# A helical minibinder against a rice kinase-family protein

A methionine on a long helix marked the middle of this site on a mixed lineage kinase domain-containing protein from rice (Oryza). Acidic residues lay to one side of it, and valine, leucine and isoleucine to the other. The binder, 72 residues long, laid two helices along this surface. All structures and binding outcomes here were computed, and none was measured.

Target sequence: MADSLGSVKNIAELALKIKQAVETVRQNKQECLQIRKRVVRVSSILSQLEDTVITRNNPAMAAALEELDETLRHAHTLIAACQEKNIVCLFCAATTLSNKLRRVKDDISDQMMEGMFATSVHVTIVLKRIQDDVDYARPPRVPIKGWPLMI

Starting binder: SYAEERFRRLERELAGLRAMVAEHTEQVERIRRSGLASDSDIEEAEEALRMEQRNLARFEAFVERERRKLAA

A model of the two together, with the target as the first chain:
């Protein structure tokens, strides 16, 4: 099972690398800028999650963060390809690279939504646990008036 | 089209998230009204719900932006 704290740290590092890499792209600049915009948003959301939820065991959140980590690694690879100018790389990647950048941009956006879904799963688990406690009130530890303490 | 199919999927997911948040809101209210939950449990439930509500608002804004792009 993925470590949510480890995934958040990896994503923060990837976000910085992606922001830096976009500064030197030589093709598909607009698509790379759109990815940077989403990555900045990811970083903002993750700082909020780290403060409130991440220390609790949440397998759905951990899986969502791991998937986002993988998507950002893919985005970084595609942006690095945009830093090259050689004709063979440009020709092989020109149409395909633009399509891949657009798809990974959508994946980042949709996976941030999956993180929101994972948050809803977490709420469901928390509330079920609390509701179970409410439903099973503990017996009193103090004897009922007129009854001796149990041995 | 890819864009239309993606947007339809986003709309279905928004509807599902709204329903889930509404259900969680009612459940927190029931827990609070019971008088049987500890202060710590109530705070945990309310904080979780606040995070979910914040995320719902973000998702609503995201879906609205995508709708405008599709209409353009």
């Amino acid at each position: 099972m993925a470590d949510s704290l480890g995934s958040v740290k990896n994503i923060a590092e990837l976000a910085l690398k992606i922001k830096q890499a976009v500064e030197t792209v030589r093709q598909n600049k607009q698509e790379c800028l759109q990815i940077r915009k989403r990555v900045v948003r990811v970083s903002s959301i993750l700082s909020q999650l780290e403060d409130t939820v991440i220390t609790r065991n949440n397998p759905a959140m951990a899986a969502a963060l791991e998937e986002l980590d993988e998507t950002l690694r893919h985005a970084h690879t595609l942006i690095a390809a945009c830093q090259e100018k050689n004709i063979v790389c440009l020709f092989c990647a020109a149409t395909t690279l633009s399509n891949k950048l657009r798809r990974v941009k959508d994946d980042i956006s949709d996976q941030m939504m999956e993180g929101m879904f994972a948050t809803s799963v977490h709420v469901t688990i928390v509330l079920k646990r609390i509701q179970d406690d409410v439903d099973y009130a503990r017996p009193p530890r103090v004897p009922i008036k007129g009854w001796p303490l149990m041995i | 089209s890819y864009a239309e199919e993606r947007f339809r999927r986003l709309e279905r997911e928004l509807a599902g998230l709204r329903a889930m948040v509404a259900e969680h809101t009612e459940q927190v209210e029931r827990i609070r009204r019971s008088g049987l939950a500890s202060d710590s449990d109530i705070e945990e439930a309310e904080e979780a719900l606040r995070m979910e509500q914040r995320n719902l608002a973000r998702f609503e804004a995201f879906v609205e932006r995508e709708r405008r792009k599709l209409a353009a």

Each variant made one substitution in the best design so far, initially the starting binder, and only favored substitutions were carried forward.

## 1. Binder position 58

Glutamine in place of Arg58 was neither favored nor disfavored by the calculation. The arginine, in the second helix, had hydrogen-bonded to the target's Gln48 and rested against Met116, but lay near the like charge of target Arg41. Glutamine only grazed Met116, so relief from repulsion may have offset the lost contacts.

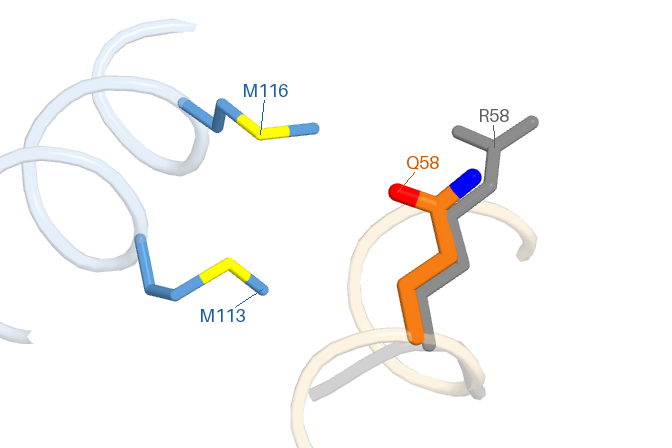
Glutamine (orange) in place of Arg58 (gray), with target residues Met113 and Met116 in blue. Dashes in these pictures mark polar contacts in a single prediction; some don't hold up in repeat predictions, and the text doesn't count them.

## 2. Binder position 36

Lysine in place of Leu36 left the prediction about level. Both side chains reached from the binder's connecting loop to the target's Val134, and lysine's long hydrocarbon stem probably stood in for leucine.

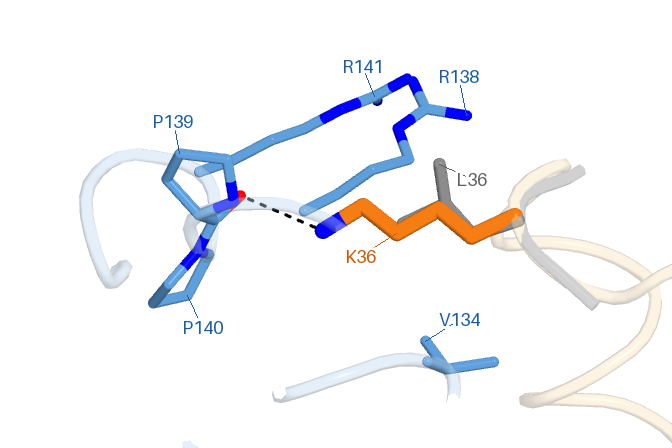
Lysine in place of Leu36, with target Val134, Arg138 and neighboring residues.

## 3. Binder position 6

Asparagine in place of Arg6 was disfavored by the calculation. Early in the first helix, arginine had formed salt bridges with the target's Asp106 and Asp110. Asparagine kept no lasting contact with the target, presumably because it lacked both the reach and the charge to engage these carboxylates.

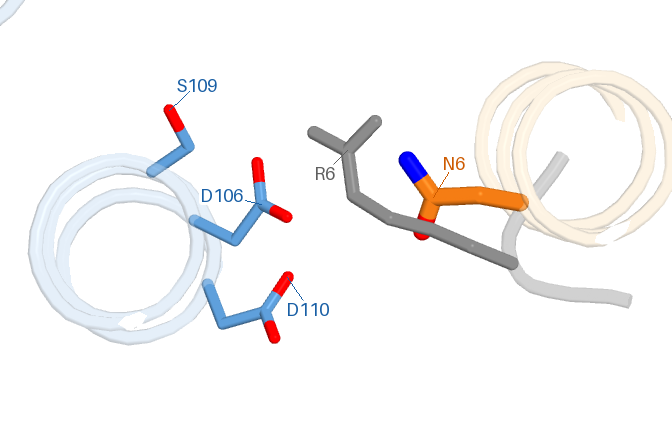
Asparagine in place of Arg6, with target Asp106, Ser109 and Asp110.

## 4. Binder position 44

The calculation was indifferent to arginine in place of Glu44. This second-helix glutamate had lain against the target's Val126 and paired with Arg129, whereas arginine merely brushed Ile130. A salt bridge appeared elsewhere, between binder Arg12 and target Glu67, and may have compensated.

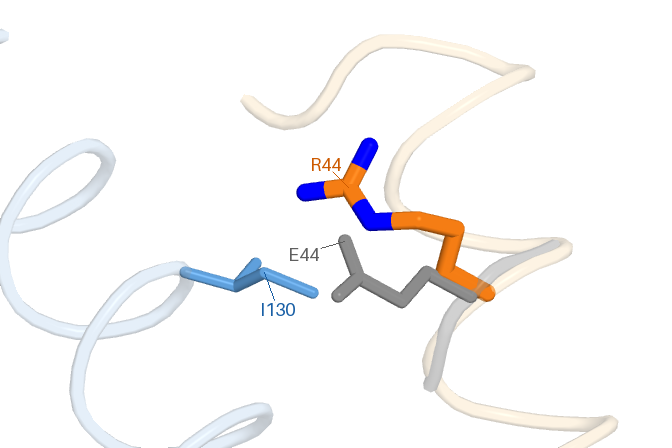
Arginine in place of Glu44, beside target Ile130.

## 5. Binder position 41

Alanine in place of Asp41 made little difference to the prediction. The aspartate, near the start of the second helix, had touched the target's Ile130 while sitting close to Asp133. Alanine preserved the packing and removed the meeting of negative charges, which had apparently cost little.

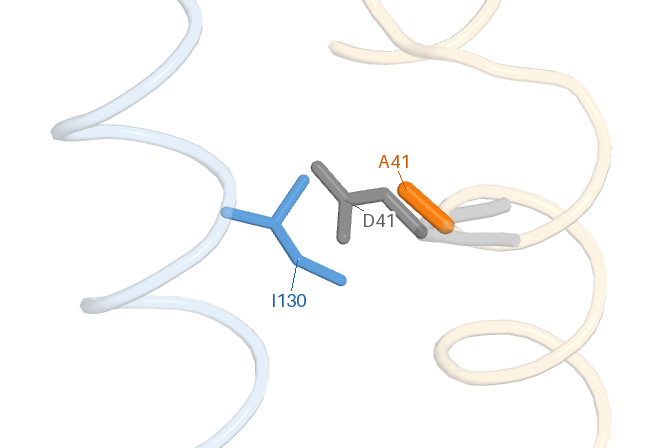
Alanine in place of Asp41, beside target Ile130.

## 6. Binder position 24

Arginine in place of His24 was neutral in the calculation. From the first helix, it reproduced histidine's packing against the target's Val123, Thr124 and Leu127, along with the hydrogen bond to Thr124. It also bonded to the backbone of target Ser120, while binder Met20 lost contact with that serine, suggesting an even exchange.

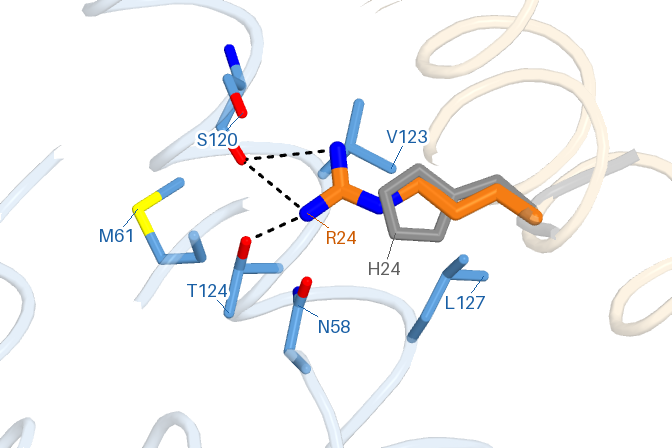
Arginine in place of His24, among target residues including Ser120, Val123, Thr124 and Leu127.

## 7. Binder position 6

The calculation disfavored lysine in place of Arg6. Lysine kept the salt bridge to the target's Asp110 but lost the one to Asp106. Positive charge alone therefore seemed insufficient: arginine's broad guanidinium group can span two carboxylates more readily than lysine's single amino group.

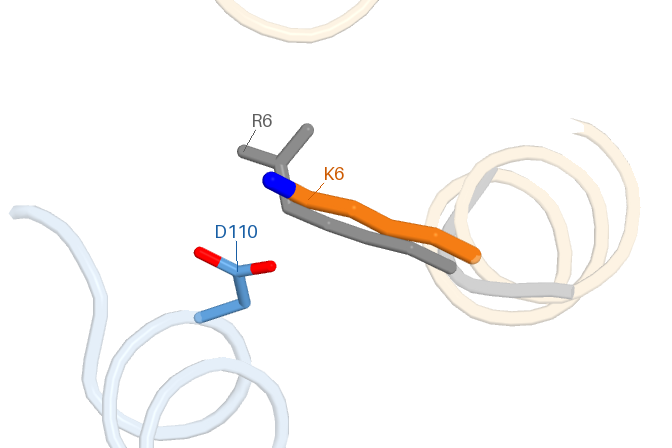
Lysine in place of Arg6, with target Asp110.

## 8. Binder position 45

Glutamate in place of Ala45 was strongly disfavored. The alanine, in the second helix, had made only glancing contact with the target's Leu127 and Ile130. The variant could not be placed reliably on the target, so its contacts were unknown. A plausible reading is that a larger, charged side chain had neither room nor a polar partner against this hydrophobic patch.

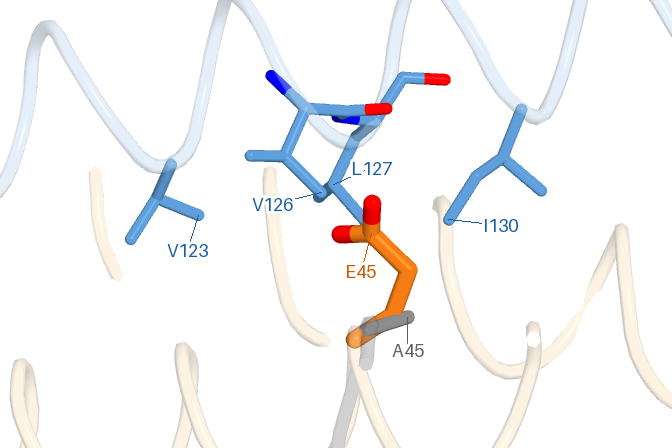
Glutamate in place of Ala45, overlaid on the earlier design's pose, with target Val123, Val126, Leu127 and Ile130.

## 9. Binder position 55

With threonine in place of Asn55, the prediction was essentially unchanged. The second-helix asparagine had leaned on the target's Met116 and hydrogen-bonded to Thr119. Threonine packed against both without that bond, and binder Leu56 also reached Met116, so nonpolar contact may have made up the difference.

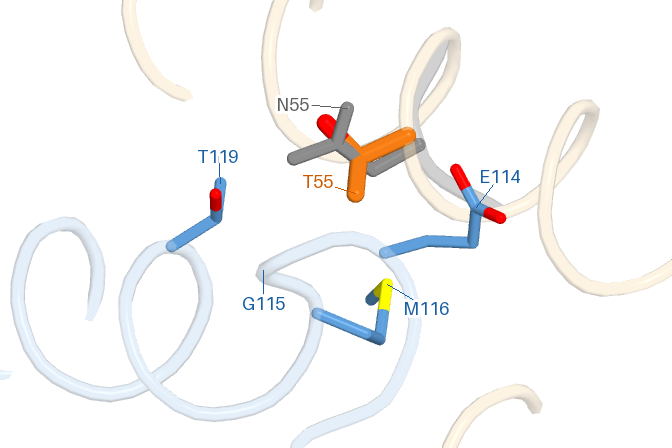
Threonine in place of Asn55, with target Glu114, Gly115, Met116 and Thr119.

## 10. Binder position 20

Arginine in place of Met20 fared about as well as the best design so far. At this first-helix position, both side chains lay against the target's Ser120, and arginine added a hydrogen bond to it. That bond may only have repaid the cost of drawing a charged group partly out of water.

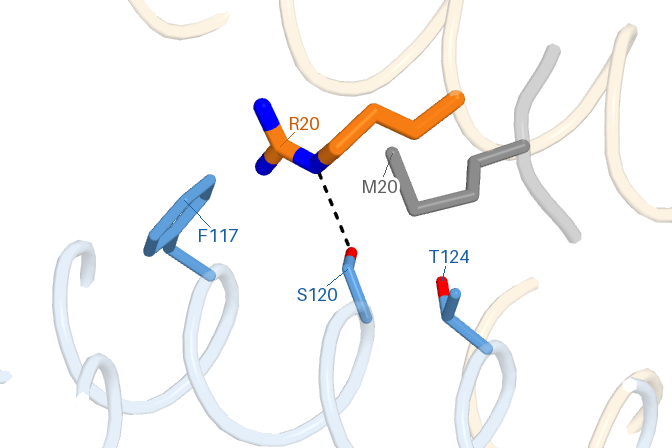
Arginine in place of Met20, with target Phe117, Ser120 and Thr124.

## 11. Binder position 6

Tyrosine in place of Arg6 was disfavored. The salt bridges to the target's Asp106 and Asp110 disappeared, the binder shifted, and tyrosine hydrogen-bonded to target Arg41 instead. Asparagine, lysine and tyrosine had all failed to engage both aspartates, a likely common reason for their poorer showing.

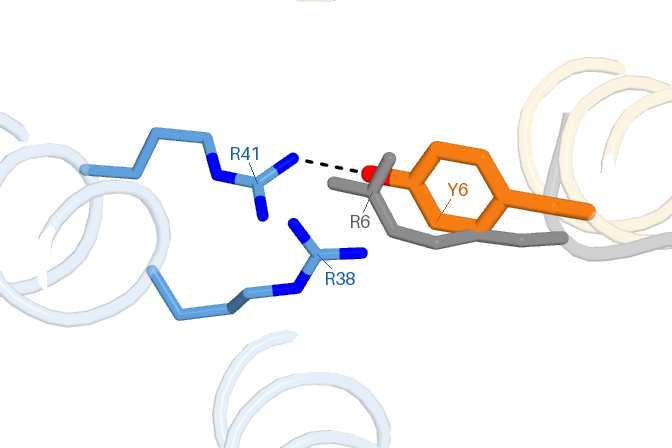
Tyrosine in place of Arg6, with target Arg38 and Arg41.

## 12. Binder position 34

Aspartate in place of Ser34 drew no preference from the calculation. Serine, at the end of the first helix, had scarcely reached the target's Val134, while aspartate formed a salt bridge with Arg138. Ion pairs at the rim of an interface compete with water, which may explain the lack of benefit.

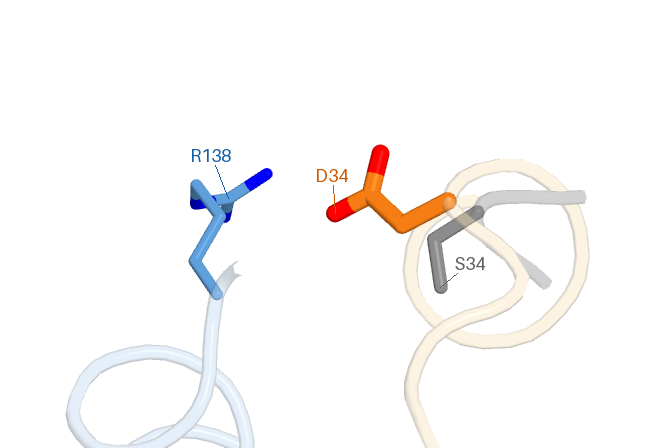
Aspartate in place of Ser34, with target Arg138.

## 13. Binder position 9

Alanine in place of Arg9 was neither favored nor disfavored. It removed a salt bridge from the first helix to the target's Asp110 and made no stable contact of its own. Binder Arg6 still paired with that aspartate, so the second arginine was probably redundant.

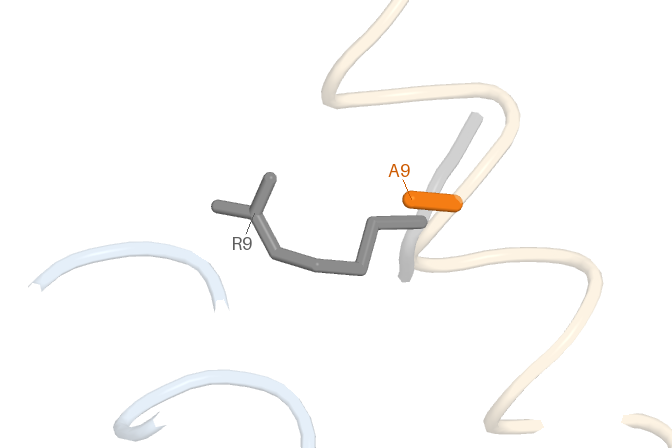
Alanine in place of Arg9, with no target residue near enough to be drawn.

## 14. Binder position 28

Methionine in place of Val28 left the computed standing much as it was. Valine had packed from the first helix against the target's Leu127, which the longer methionine only skimmed. Binder His24 and Gln27 still covered that leucine, perhaps making the looser contact tolerable.

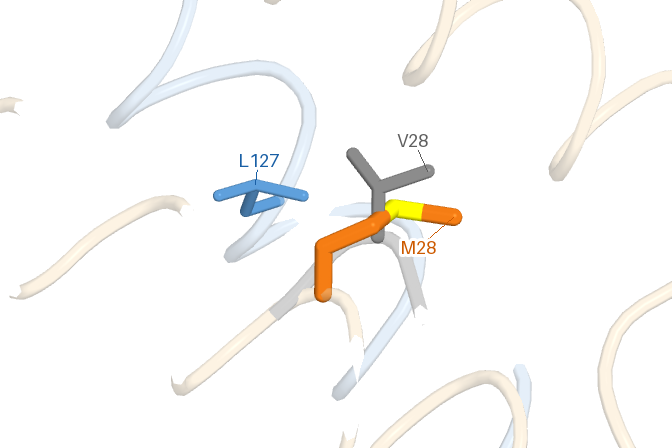
Methionine in place of Val28, beside target Leu127.

## 15. Binder position 13

Arginine in place of Glu13 was strongly favored by the calculation, and this variant became the best design so far. The glutamate, in the first helix, had made no persistent contact with the target. Arginine formed a salt bridge with target Glu67 and lay against Gln111. Reversing the charge probably turned a side chain ill suited to this acidic region into a complementary one. Binder Tyr2 lost its contacts with target Asp106, but the same loss had occurred in both neutral and disfavored variants and seemed to decide little.

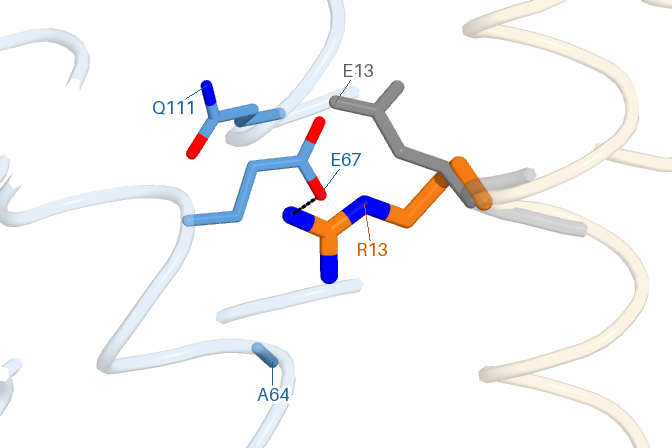
Arginine in place of Glu13, with target Ala64, Glu67 and Gln111.

## 16. Binder position 17

The calculation favored alanine in place of Leu17, and it was carried forward together with Arg13. Both leucine and alanine touched the target's Met116, so the direct contact did not explain the gain. Elsewhere, binder Arg13 added a salt bridge to target Asp107, binder His24 reached target Ser120, and binder Phe62 moved from target Met113 to Glu114. The smaller side chain may have let the first helix settle more comfortably against the target.

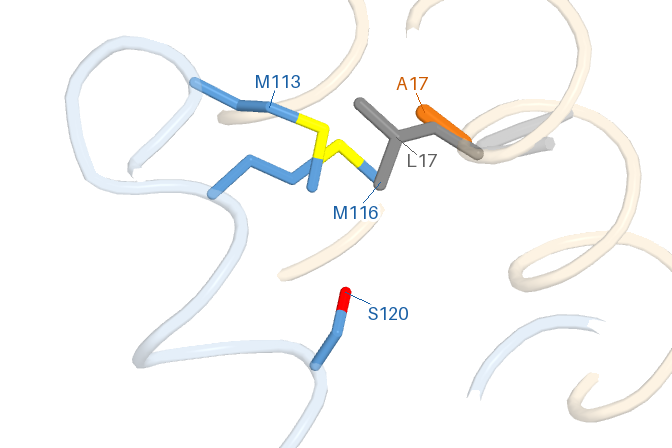
Alanine in place of Leu17, with target Met113, Met116 and Ser120.

## 17. Binder position 27

Valine in place of Gln27 came out about level with the best design so far. Both residues packed from the first helix against the target's Leu127, while binder His24 lost its contact with target Ser120. Glutamine's methylene groups had apparently served about as well as a wholly nonpolar side chain.

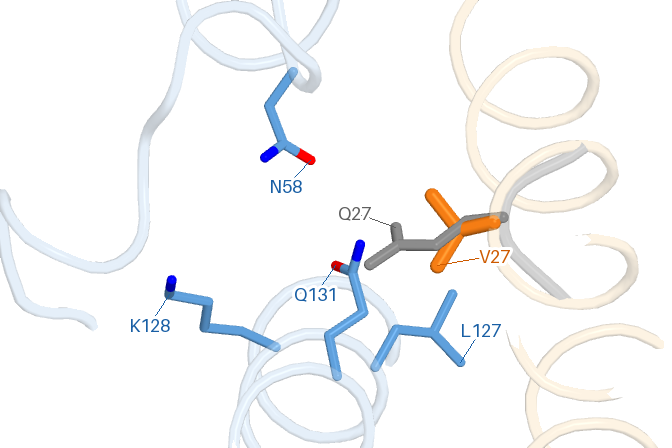
Valine in place of Gln27, with target Asn58, Leu127, Lys128 and Gln131.

## 18. Binder position 10

Tyrosine in place of Leu10 was neutral in the calculation and was not kept. The ring preserved leucine's contact with the target's Asp110 and extended to Met113, and binder Arg6 regained a salt bridge to target Asp106. These first-helix gains may have been balanced in the second helix, where binder Asn55 and Phe62 lost their packing against target Met116 and Glu114, respectively.

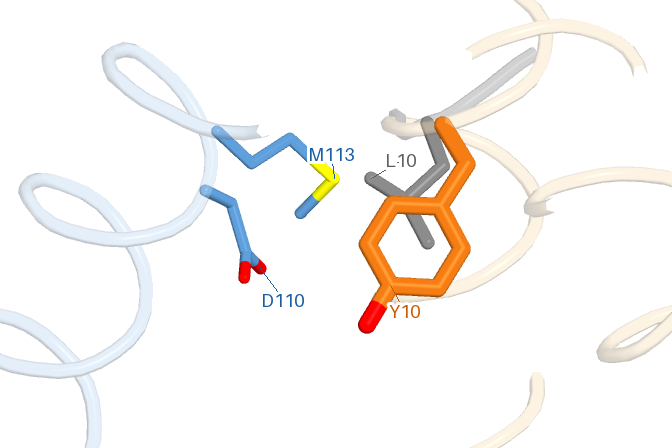
Tyrosine in place of Leu10, with target Asp110 and Met113.

## The resulting design

The best design overall carried arginine in place of Glu13 and alanine in place of Leu17. The calculation strongly favored it over the starting binder, and its interface was predicted with confidence.

Final binder: SYAEERFRRLERRLAGARAMVAEHTEQVERIRRSGLASDSDIEEAEEALRMEQRNLARFEAFVERERRKLAA

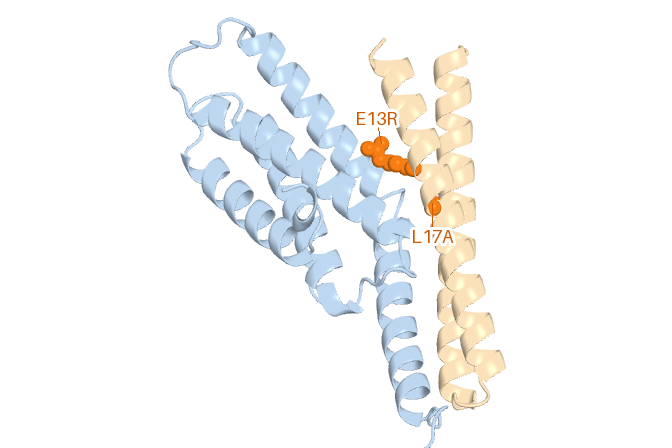
The final complex, with the target in pale blue, the binder in pale orange, and binder Arg13 and Ala17 as orange spheres.

## What this target wants from a binder

The predictions favored well-placed arginines facing the target's acidic end. Binder Arg13 paired with target Glu67 and Asp107, and binder Arg6 was preferred to asparagine, lysine and tyrosine. Arg6 bridged target Asp106 and Asp110 when those comparisons were made, although it held only Asp110 in the final model. Binder Arg9, by contrast, was dispensable.

At the center, the predictions preferred alanine to leucine at binder position 17, opposite the target's Met116. Binder Glu52, Asn55 and Leu56 also surrounded that methionine, with Glu52 and Asn55 hydrogen-bonding to target Ser120 and Thr119. Farther along, binder His24, Gln27, Val28 and Ile31 covered the hydrophobic stretch from target Val123 to Ile130, where the replacements tried at positions 24, 27 and 28 all offered some nonpolar surface and were tolerated.

The calculation argued against glutamate at binder position 13, near the target's acids, and at position 45, where a small nonpolar residue seemed to suit the hydrophobic patch. An added hydrogen bond at position 20 or a peripheral salt bridge at position 34 brought no clear gain in predicted binding.